Editing a nanobody against a fungal PEBP

The target is the phosphatidylethanolamine-binding protein (PEBP) from leotiomyceta: MASRQVHTAKQPTIALSTANASSTYLFIMMDLDVPAGGARSTLLHAMLQDFKASGSGGVLTSTATGPASYMGPAPPKETPAHPHHYVQVLFEQPAGFAVPATMQSAVRSRLGFNLANFVTAASLGAPVAGNYFTVTG

The starting nanobody (VHH) is: EVQLVESGGGLVQPGGSLRLSCAASGRTFSIYSIGWFRQAPGQEREFVALIRWKDGSTDYSDSAKGRFTISRDNAKNTVYLQMNSLKPEDTGVYFCAAIAKIGGYRLYWGQGTQVTVSS

In silico complex, binder last:
Amino acid sequence: MASRQVHTAKQPTIALSTANASSTYLFIMMDLDVPAGGARSTLLHAMLQDFKASGSGGVLTSTATGPASYMGPAPPKETPAHPHHYVQVLFEQPAGFAVPATMQSAVRSRLGFNLANFVTAASLGAPVAGNYFTVTG
Amino acid sequence: EVQLVESGGGLVQPGGSLRLSCAASGRTFSIYSIGWFRQAPGQEREFVALIRWKDGSTDYSDSAKGRFTISRDNAKNTVYLQMNSLKPEDTGVYFCAAIAKIGGYRLYWGQGTQVTVSS
């Protein structure tokens, strides 16, 4: 199996072996380690809605490009070297999902995005799947 | 590296106007977006407006919509925030923030410029 790091420039294929054909899923990706002066900040790399099971191997597909379009990993070279943690989470998408008003600014700017605040505001349940990988610039 | 320098803050009466500037300078860099955030004492920093470099598209907070306009001058790597119909609740330190790519993504913050709206 090829590493996800080798193919992260393009939106990854998302699969959930336990996918429910009647459910819709929300994908979120973040870099936890973006330099911001003397600190680290979270950059929202993707929020892609309306994923549905395609009927083959648990693969999920969506035609949505938002609310935050895919921005591929591009960690800067740092001294000393610093691995950036890219977190990918999948949620069951609630009926009638929209970005909550209180989270619109963070989703649009990609800055200051806080996953826990988003989960609370959007009434999401626990993640149904999660992954992370590291890229060093 | 990129440096962001804000200017244009000051004291203004309610209903007045100010124009903030944010100049980005440094070595060759790609801008993804530049925006404005503000912070009142004892409060968290809040988003005001942004402009994206790819297509010039903009976003505004609900409190800014209809009163503030963000614009850019690509030749000067400068972003402006025209603030009209100012209210006391607009008082705070206004920070310019950028997502820029120099090999990879970095976040940059300016030093801030004080805006005070009071009678």

Numbering runs sequentially along each chain, with no antibody scheme. The target site combines hydrophobic side chains (Leu43, Met71, Leu111), a proline-rich loop from Gly72 to Pro76, and a helix bearing Ser105, Arg108 and Ser109. Initially, binder Phe47, Leu50 and Asp59 meet the helix, Phe37, Ile99 and Leu107 gather around target Leu111, and binder Tyr105 and Arg106 lie along the loop.

All structures and effects on binding here are computed, not measured. Each trial starts from the reference, the best design so far.

1. The edits p.Tyr32Asp in CDR1 and p.Ile99Thr and p.Leu107Ser in CDR3 give a large predicted gain. Position 32 lets go of target Met71 and Arg110, while position 99 keeps Leu111 but loses Leu43. Position 107 trades target Val34, Ala36, Leu111 and a backbone hydrogen bond to Pro35 for contact with Leu43. The nanobody shifts, bringing its Glu44, Ala97 and Lys101 to target Asn117, Leu111 and Met71, respectively. Smaller side chains may allow better seating, though no single edit can be credited. All three carry forward as the new reference.

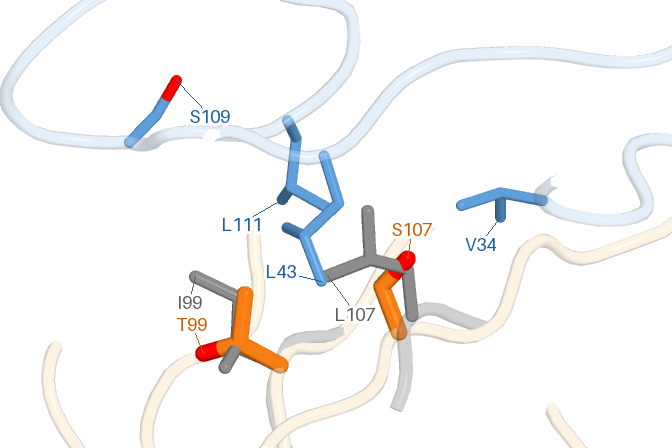
The edits p.Leu107Ser and p.Ile99Thr, with the old binder laid onto the new pose, show old side chains in gray, new ones in orange, and target Val34, Leu43, Ser109 and Leu111 in blue. Dashes in these pictures mark polar contacts in a single prediction; the text follows the consensus of the predictions, so the two can differ.

2. In CDR2, p.Arg52Gly brings a predicted gain. The binder's arginine sits close to target Arg108, whereas glycine makes no lasting target contact, so relief of charge repulsion is the likely explanation. Framework Glu44 also picks up a hydrogen bond to target Asn114. The edit joins the reference.

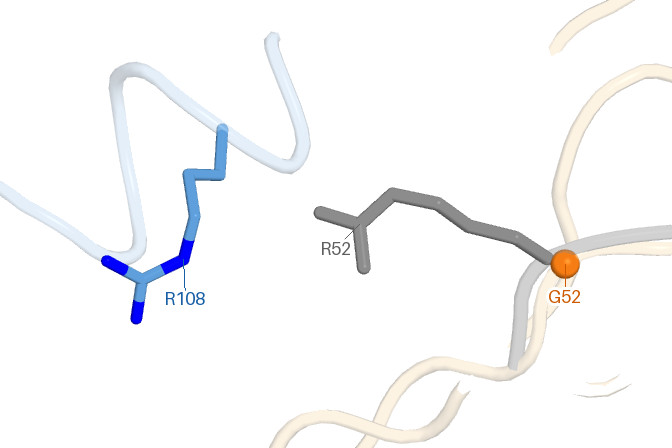
The edit p.Arg52Gly is shown beside target Arg108.

3. With p.Tyr105Pro in CDR3 comes a predicted loss. The tyrosine rests against target Leu43, His45, Met71 and Arg110, and its backbone hydrogen-bonds to Gly72 and Ala74. Proline, lacking both the aromatic ring and an amide hydrogen, meets only target Pro76. Binder Arg106 moves over to target His45, Met71 and Gly72, perhaps compensating in part. The reference stands.

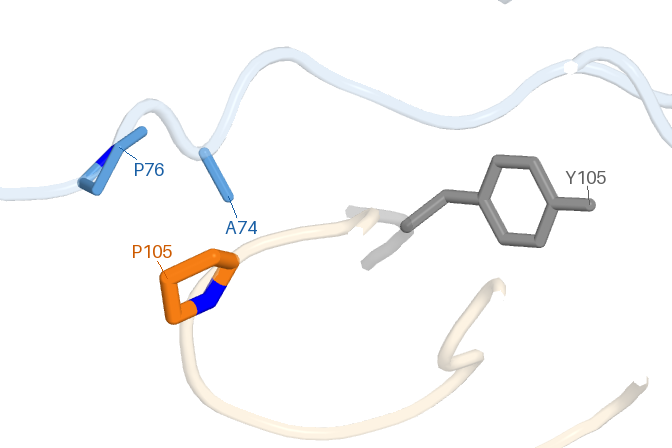
Target Ala74 and Pro76 accompany p.Tyr105Pro, with the old binder overlaid on the new pose.

4. Combining p.Leu50Arg, p.Asp59Glu and p.Tyr105Gln produces a large predicted loss. In the reference, CDR2 Leu50 lies against target Ser109 and Asp59 forms a salt bridge with target Arg108. The variant cannot be placed reliably, so its contacts are unknown. Added positive charge near the helix and removal of the aromatic ring are both plausible causes.

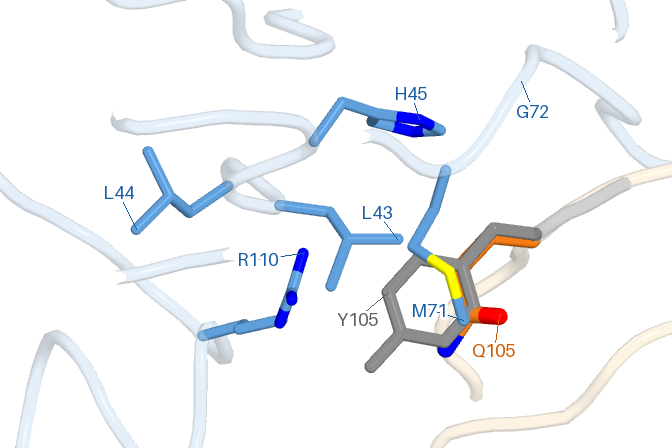
The edit p.Tyr105Gln is overlaid on the reference pose among target Leu43, His45, Met71 and Arg110.

5. A large predicted loss follows p.Asp59Thr, p.Gly104Glu and p.Arg106Ser. Threonine cannot keep the salt bridge, and glutamate adds bulk where Gly104 skims the target loop. Serine lacks the reach of Arg106, which lies over target Ala74 and Pro76 and hydrogen-bonds to the Ala74 backbone. No dependable pose emerges, and these possible costs cannot be separated.

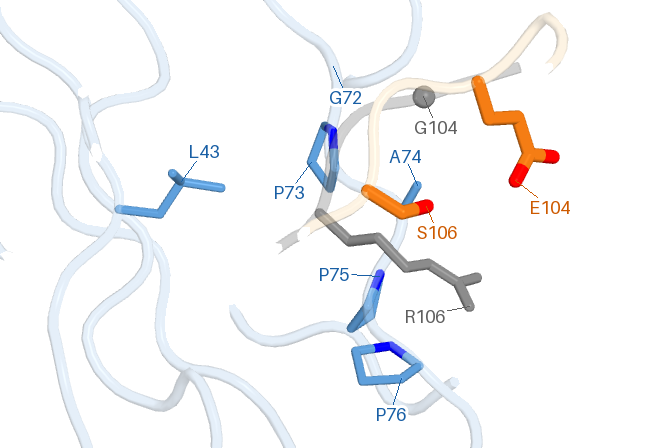
The edits p.Arg106Ser and p.Gly104Glu appear with target Leu43 and Gly72 to Pro76.

6. On its own, p.Lys101Pro in CDR3 causes a large predicted loss. Lysine leans on target Met71, which proline only grazes, and binder Arg106 loses target Pro76. Proline's restricted backbone may distort CDR3, which would explain an effect several residues away.

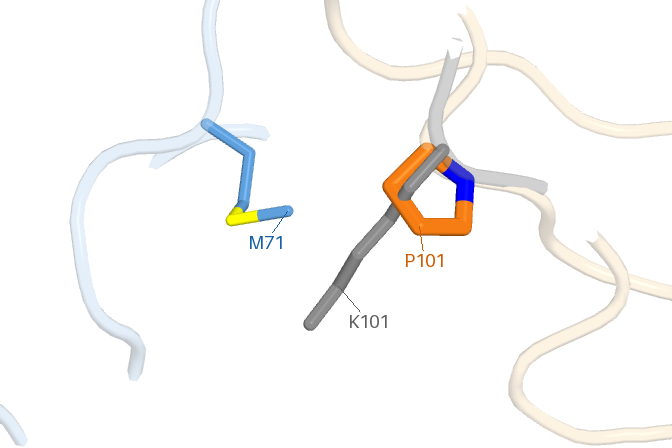
The edit p.Lys101Pro is shown with target Met71.

7. For p.Tyr105Arg, the predicted loss is large. Of the tyrosine's target partners only Met71 remains, and the backbone hydrogen bonds disappear. Framework Trp109 also leaves target Leu111 and meets Ser41. A flexible, charged side chain seems a poor substitute for a ring in this partly hydrophobic spot, especially beside target Arg110.

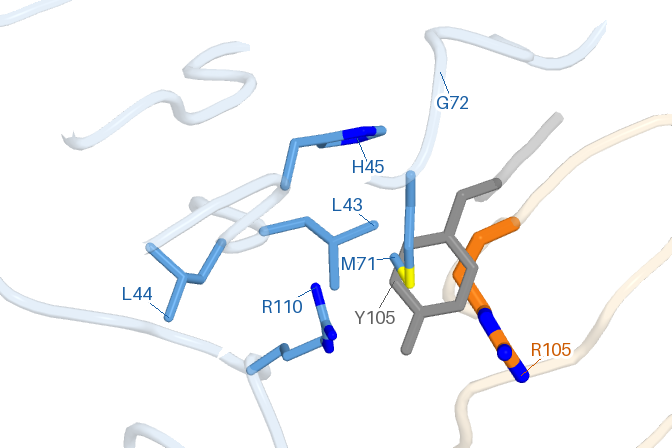
The edit p.Tyr105Arg appears among target Leu43, His45, Met71, Gly72 and Arg110.

8. Together, p.Lys101Arg, p.Tyr105Glu and p.Arg106Leu give a large predicted loss. They replace the CDR3 side chains covering target Met71, Leu43 and Pro76, and the resulting pose is uncertain. Losing the tyrosine probably contributes, given trials 3 and 7, but its share is not isolated.

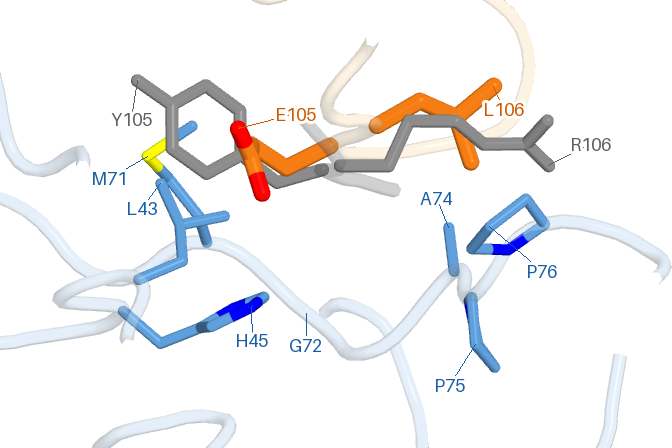
The edits p.Tyr105Glu and p.Arg106Leu are drawn with target Leu43, His45, Met71, Ala74 and Pro76.

9. The set p.Thr99Leu, p.Arg106Tyr and p.Ser107Leu ends in a large predicted loss. Binder Thr99 and Ser107 normally touch target Leu111 and Leu43, respectively, but the variant has no trustworthy placement. Restoring bulk might undo the seating reached in trial 1, or replacing Arg106 might account for the whole effect.

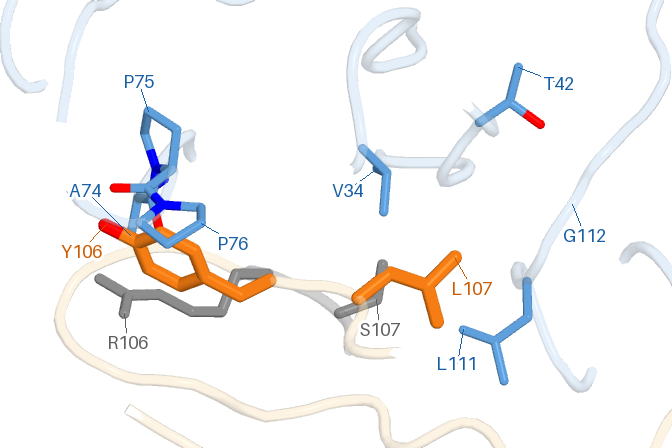
Overlaid on the reference pose, p.Arg106Tyr and p.Ser107Leu appear with target Val34, Ala74, Pro76 and Leu111.

10. Making p.Gly104Gln, p.Arg106Lys and p.Ser107Asp yields a large predicted loss. Keeping a positive charge at 106 is not enough to secure a defined pose in this combination. Glutamine may crowd the target loop, and aspartate would put a charge against hydrophobic target Leu43.

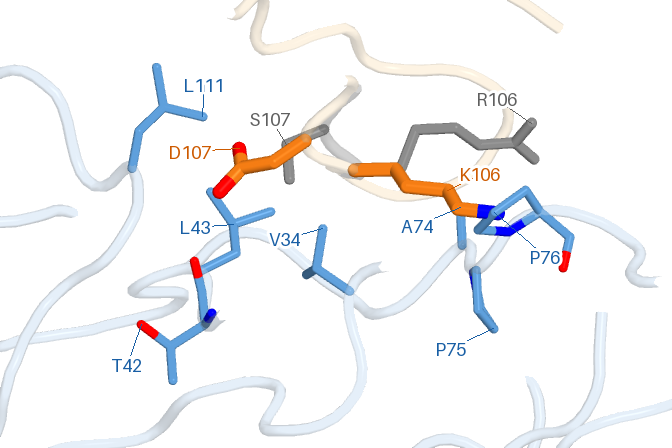
The edits p.Ser107Asp and p.Arg106Lys are laid onto the reference pose near target Leu43, Ala74 and Pro76.

11. The edits p.Ala98Phe, p.Lys101Ala and p.Arg106Trp lead to a large predicted loss. Large rings replace an alanine that brushes target Leu111 and the arginine on the target loop, while position 101 loses the long side chain that meets target Met71. Crowding and lost contacts are both conceivable, but the model is too uncertain to show either.

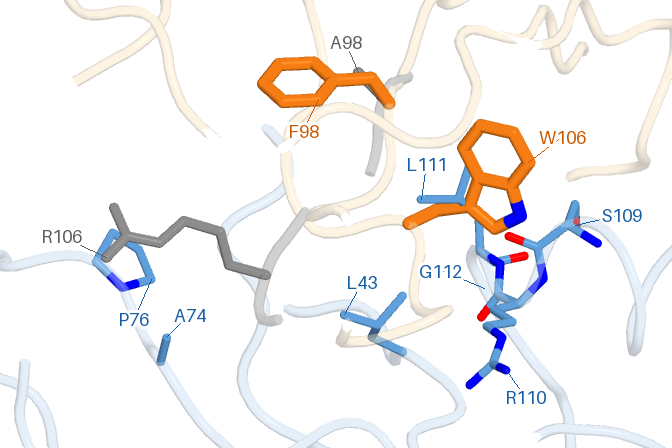
On the reference pose, p.Arg106Trp and p.Ala98Phe are shown with target Ala74, Pro76 and Leu111.

12. Back in CDR2, p.Leu50Lys incurs a large predicted loss. Leucine's packing against target Ser109 gives way to a hydrogen bond with the Arg108 backbone, and binder Ala97 loses target Leu111. The new bond apparently cannot repay the lost packing and the cost of a positive charge near the target's arginine.

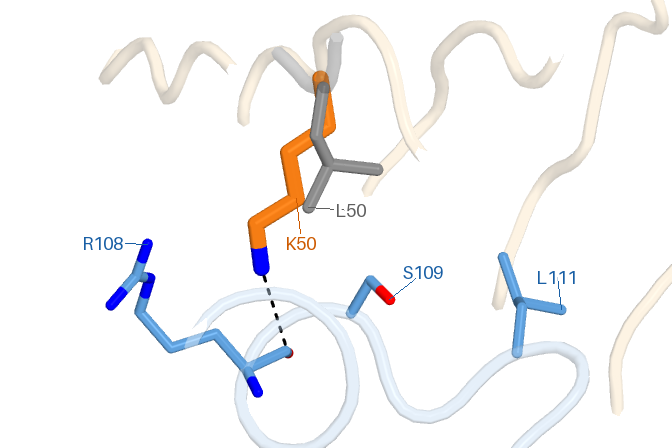
The edit p.Leu50Lys is drawn beside target Arg108, Ser109 and Leu111.

13. Taken alone, p.Arg106Tyr gives a large predicted loss. With the arginine gone from target Ala74 and Pro76, no convincing pose is found. Tyrosine presumably cannot reproduce its mix of flexible packing and hydrogen bonding. This edit could therefore explain trial 9 without either leucine being at fault.

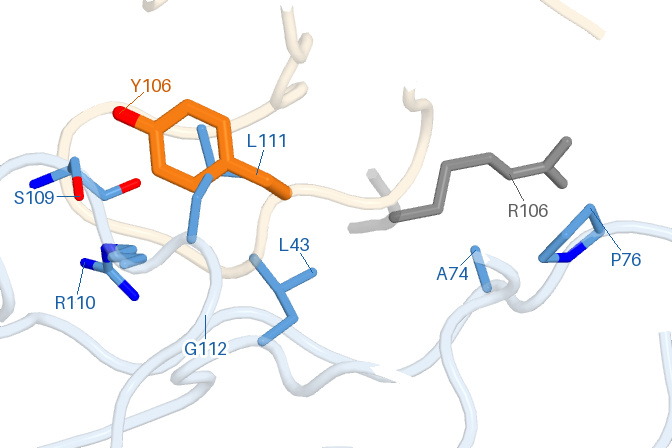
The edit p.Arg106Tyr is superimposed on the reference pose with target Leu43, Ala74, Pro76 and Leu111.

14. With p.Gly104Tyr, the result is a large predicted loss. Glycine only skims target Gly72 to Ala74, whereas tyrosine packs against Ala74, and binder Arg106 gains a hydrogen bond to the target Pro75 backbone. However, binder Tyr105 loses target His45 and its backbone bonds to Gly72 and Ala74. Glycine's value probably lies in letting its neighbour settle against the loop.

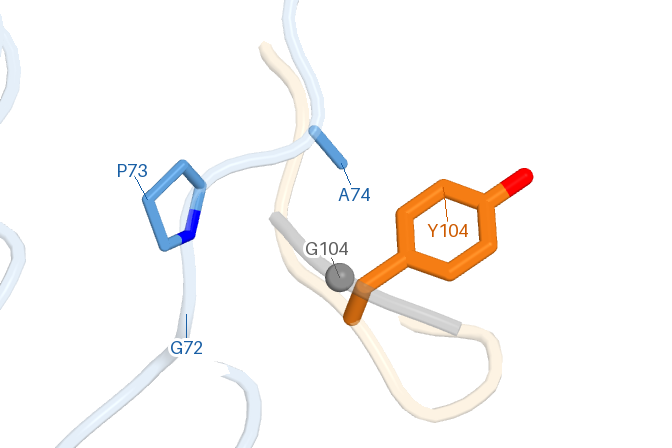
The edit p.Gly104Tyr is shown along target Gly72, Pro73 and Ala74.

15. Jointly, p.Asp59Phe, p.Arg106Glu and p.Ser107Thr cause a large predicted loss. Target Arg108 is deprived of its acidic partner, and glutamate at 106 cannot donate a side-chain hydrogen bond to target Ala74. These look more disruptive than an extra methyl group near target Leu43, although the pose is unresolved.

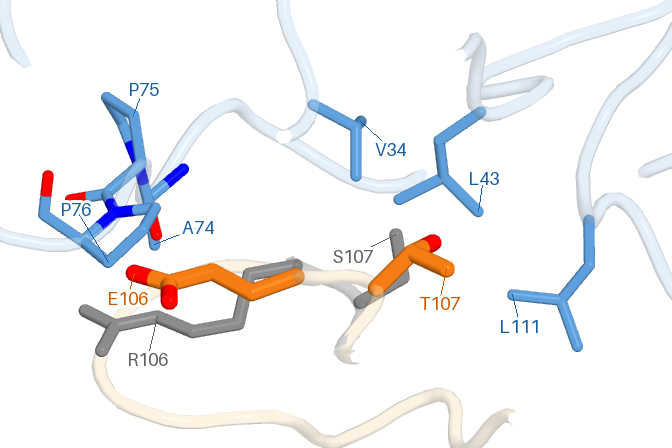
The edits p.Arg106Glu and p.Ser107Thr are placed on the reference pose with target Leu43, Ala74 and Pro76.

16. At the base of CDR3, p.Ala98Arg brings a large predicted loss. Alanine has only a glancing contact with target Leu111 and the variant has no reliable pose, so contacts do not explain the result. A long, charged side chain may disturb how CDR3 sits on the framework.

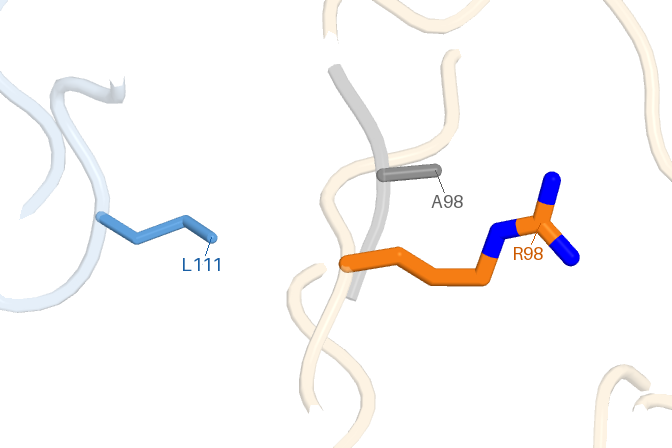
The edit p.Ala98Arg appears with target Leu111.

The best design overall comes from trial 2. It carries p.Tyr32Asp, p.Arg52Gly, p.Ile99Thr and p.Leu107Ser, with a confidently modelled interface and a large predicted gain over the start.

Its sequence is: EVQLVESGGGLVQPGGSLRLSCAASGRTFSIDSIGWFRQAPGQEREFVALIGWKDGSTDYSDSAKGRFTISRDNAKNTVYLQMNSLKPEDTGVYFCAATAKIGGYRSYWGQGTQVTVSS

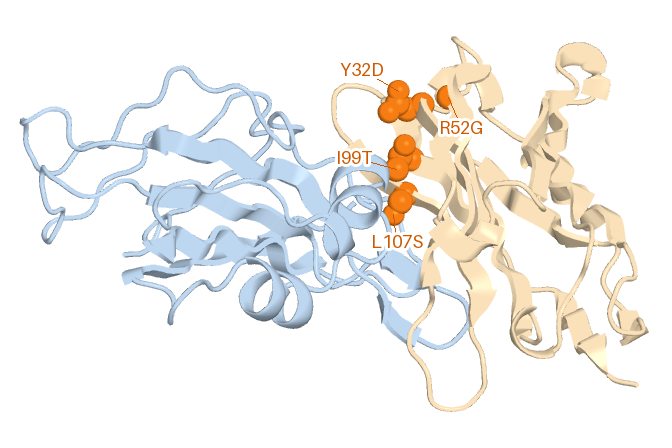
The final complex shows the target in pale blue and the binder in pale orange, with side chains that differ from the start as orange spheres.

Against this target, the predictions favor a CDR3 that lies closely along the Gly72 to Pro76 loop. That means a glycine at binder position 104, an aromatic Tyr105 that covers target Leu43, His45 and Met71 while pairing with the loop backbone, and a long hydrogen-bond donor in Arg106. Binder Lys101 adds packing on target Met71.

Target Leu111 is surrounded by binder Phe37, Ala97, Thr99 and Trp109. Small polar residues at 99 and 107 are favored, though only as a package with Asp32. At the target helix, the preferred binder offers hydrophobic Phe47 and Leu50 and an acidic Asp59 opposite target Arg108, while framework Glu44 hydrogen-bonds to target Asn114 and Asn117.

The predictions argue against positive charge at binder positions 50 and 52, bulk at 98 and 104, proline at 101, and the tested replacements of Tyr105 and Arg106.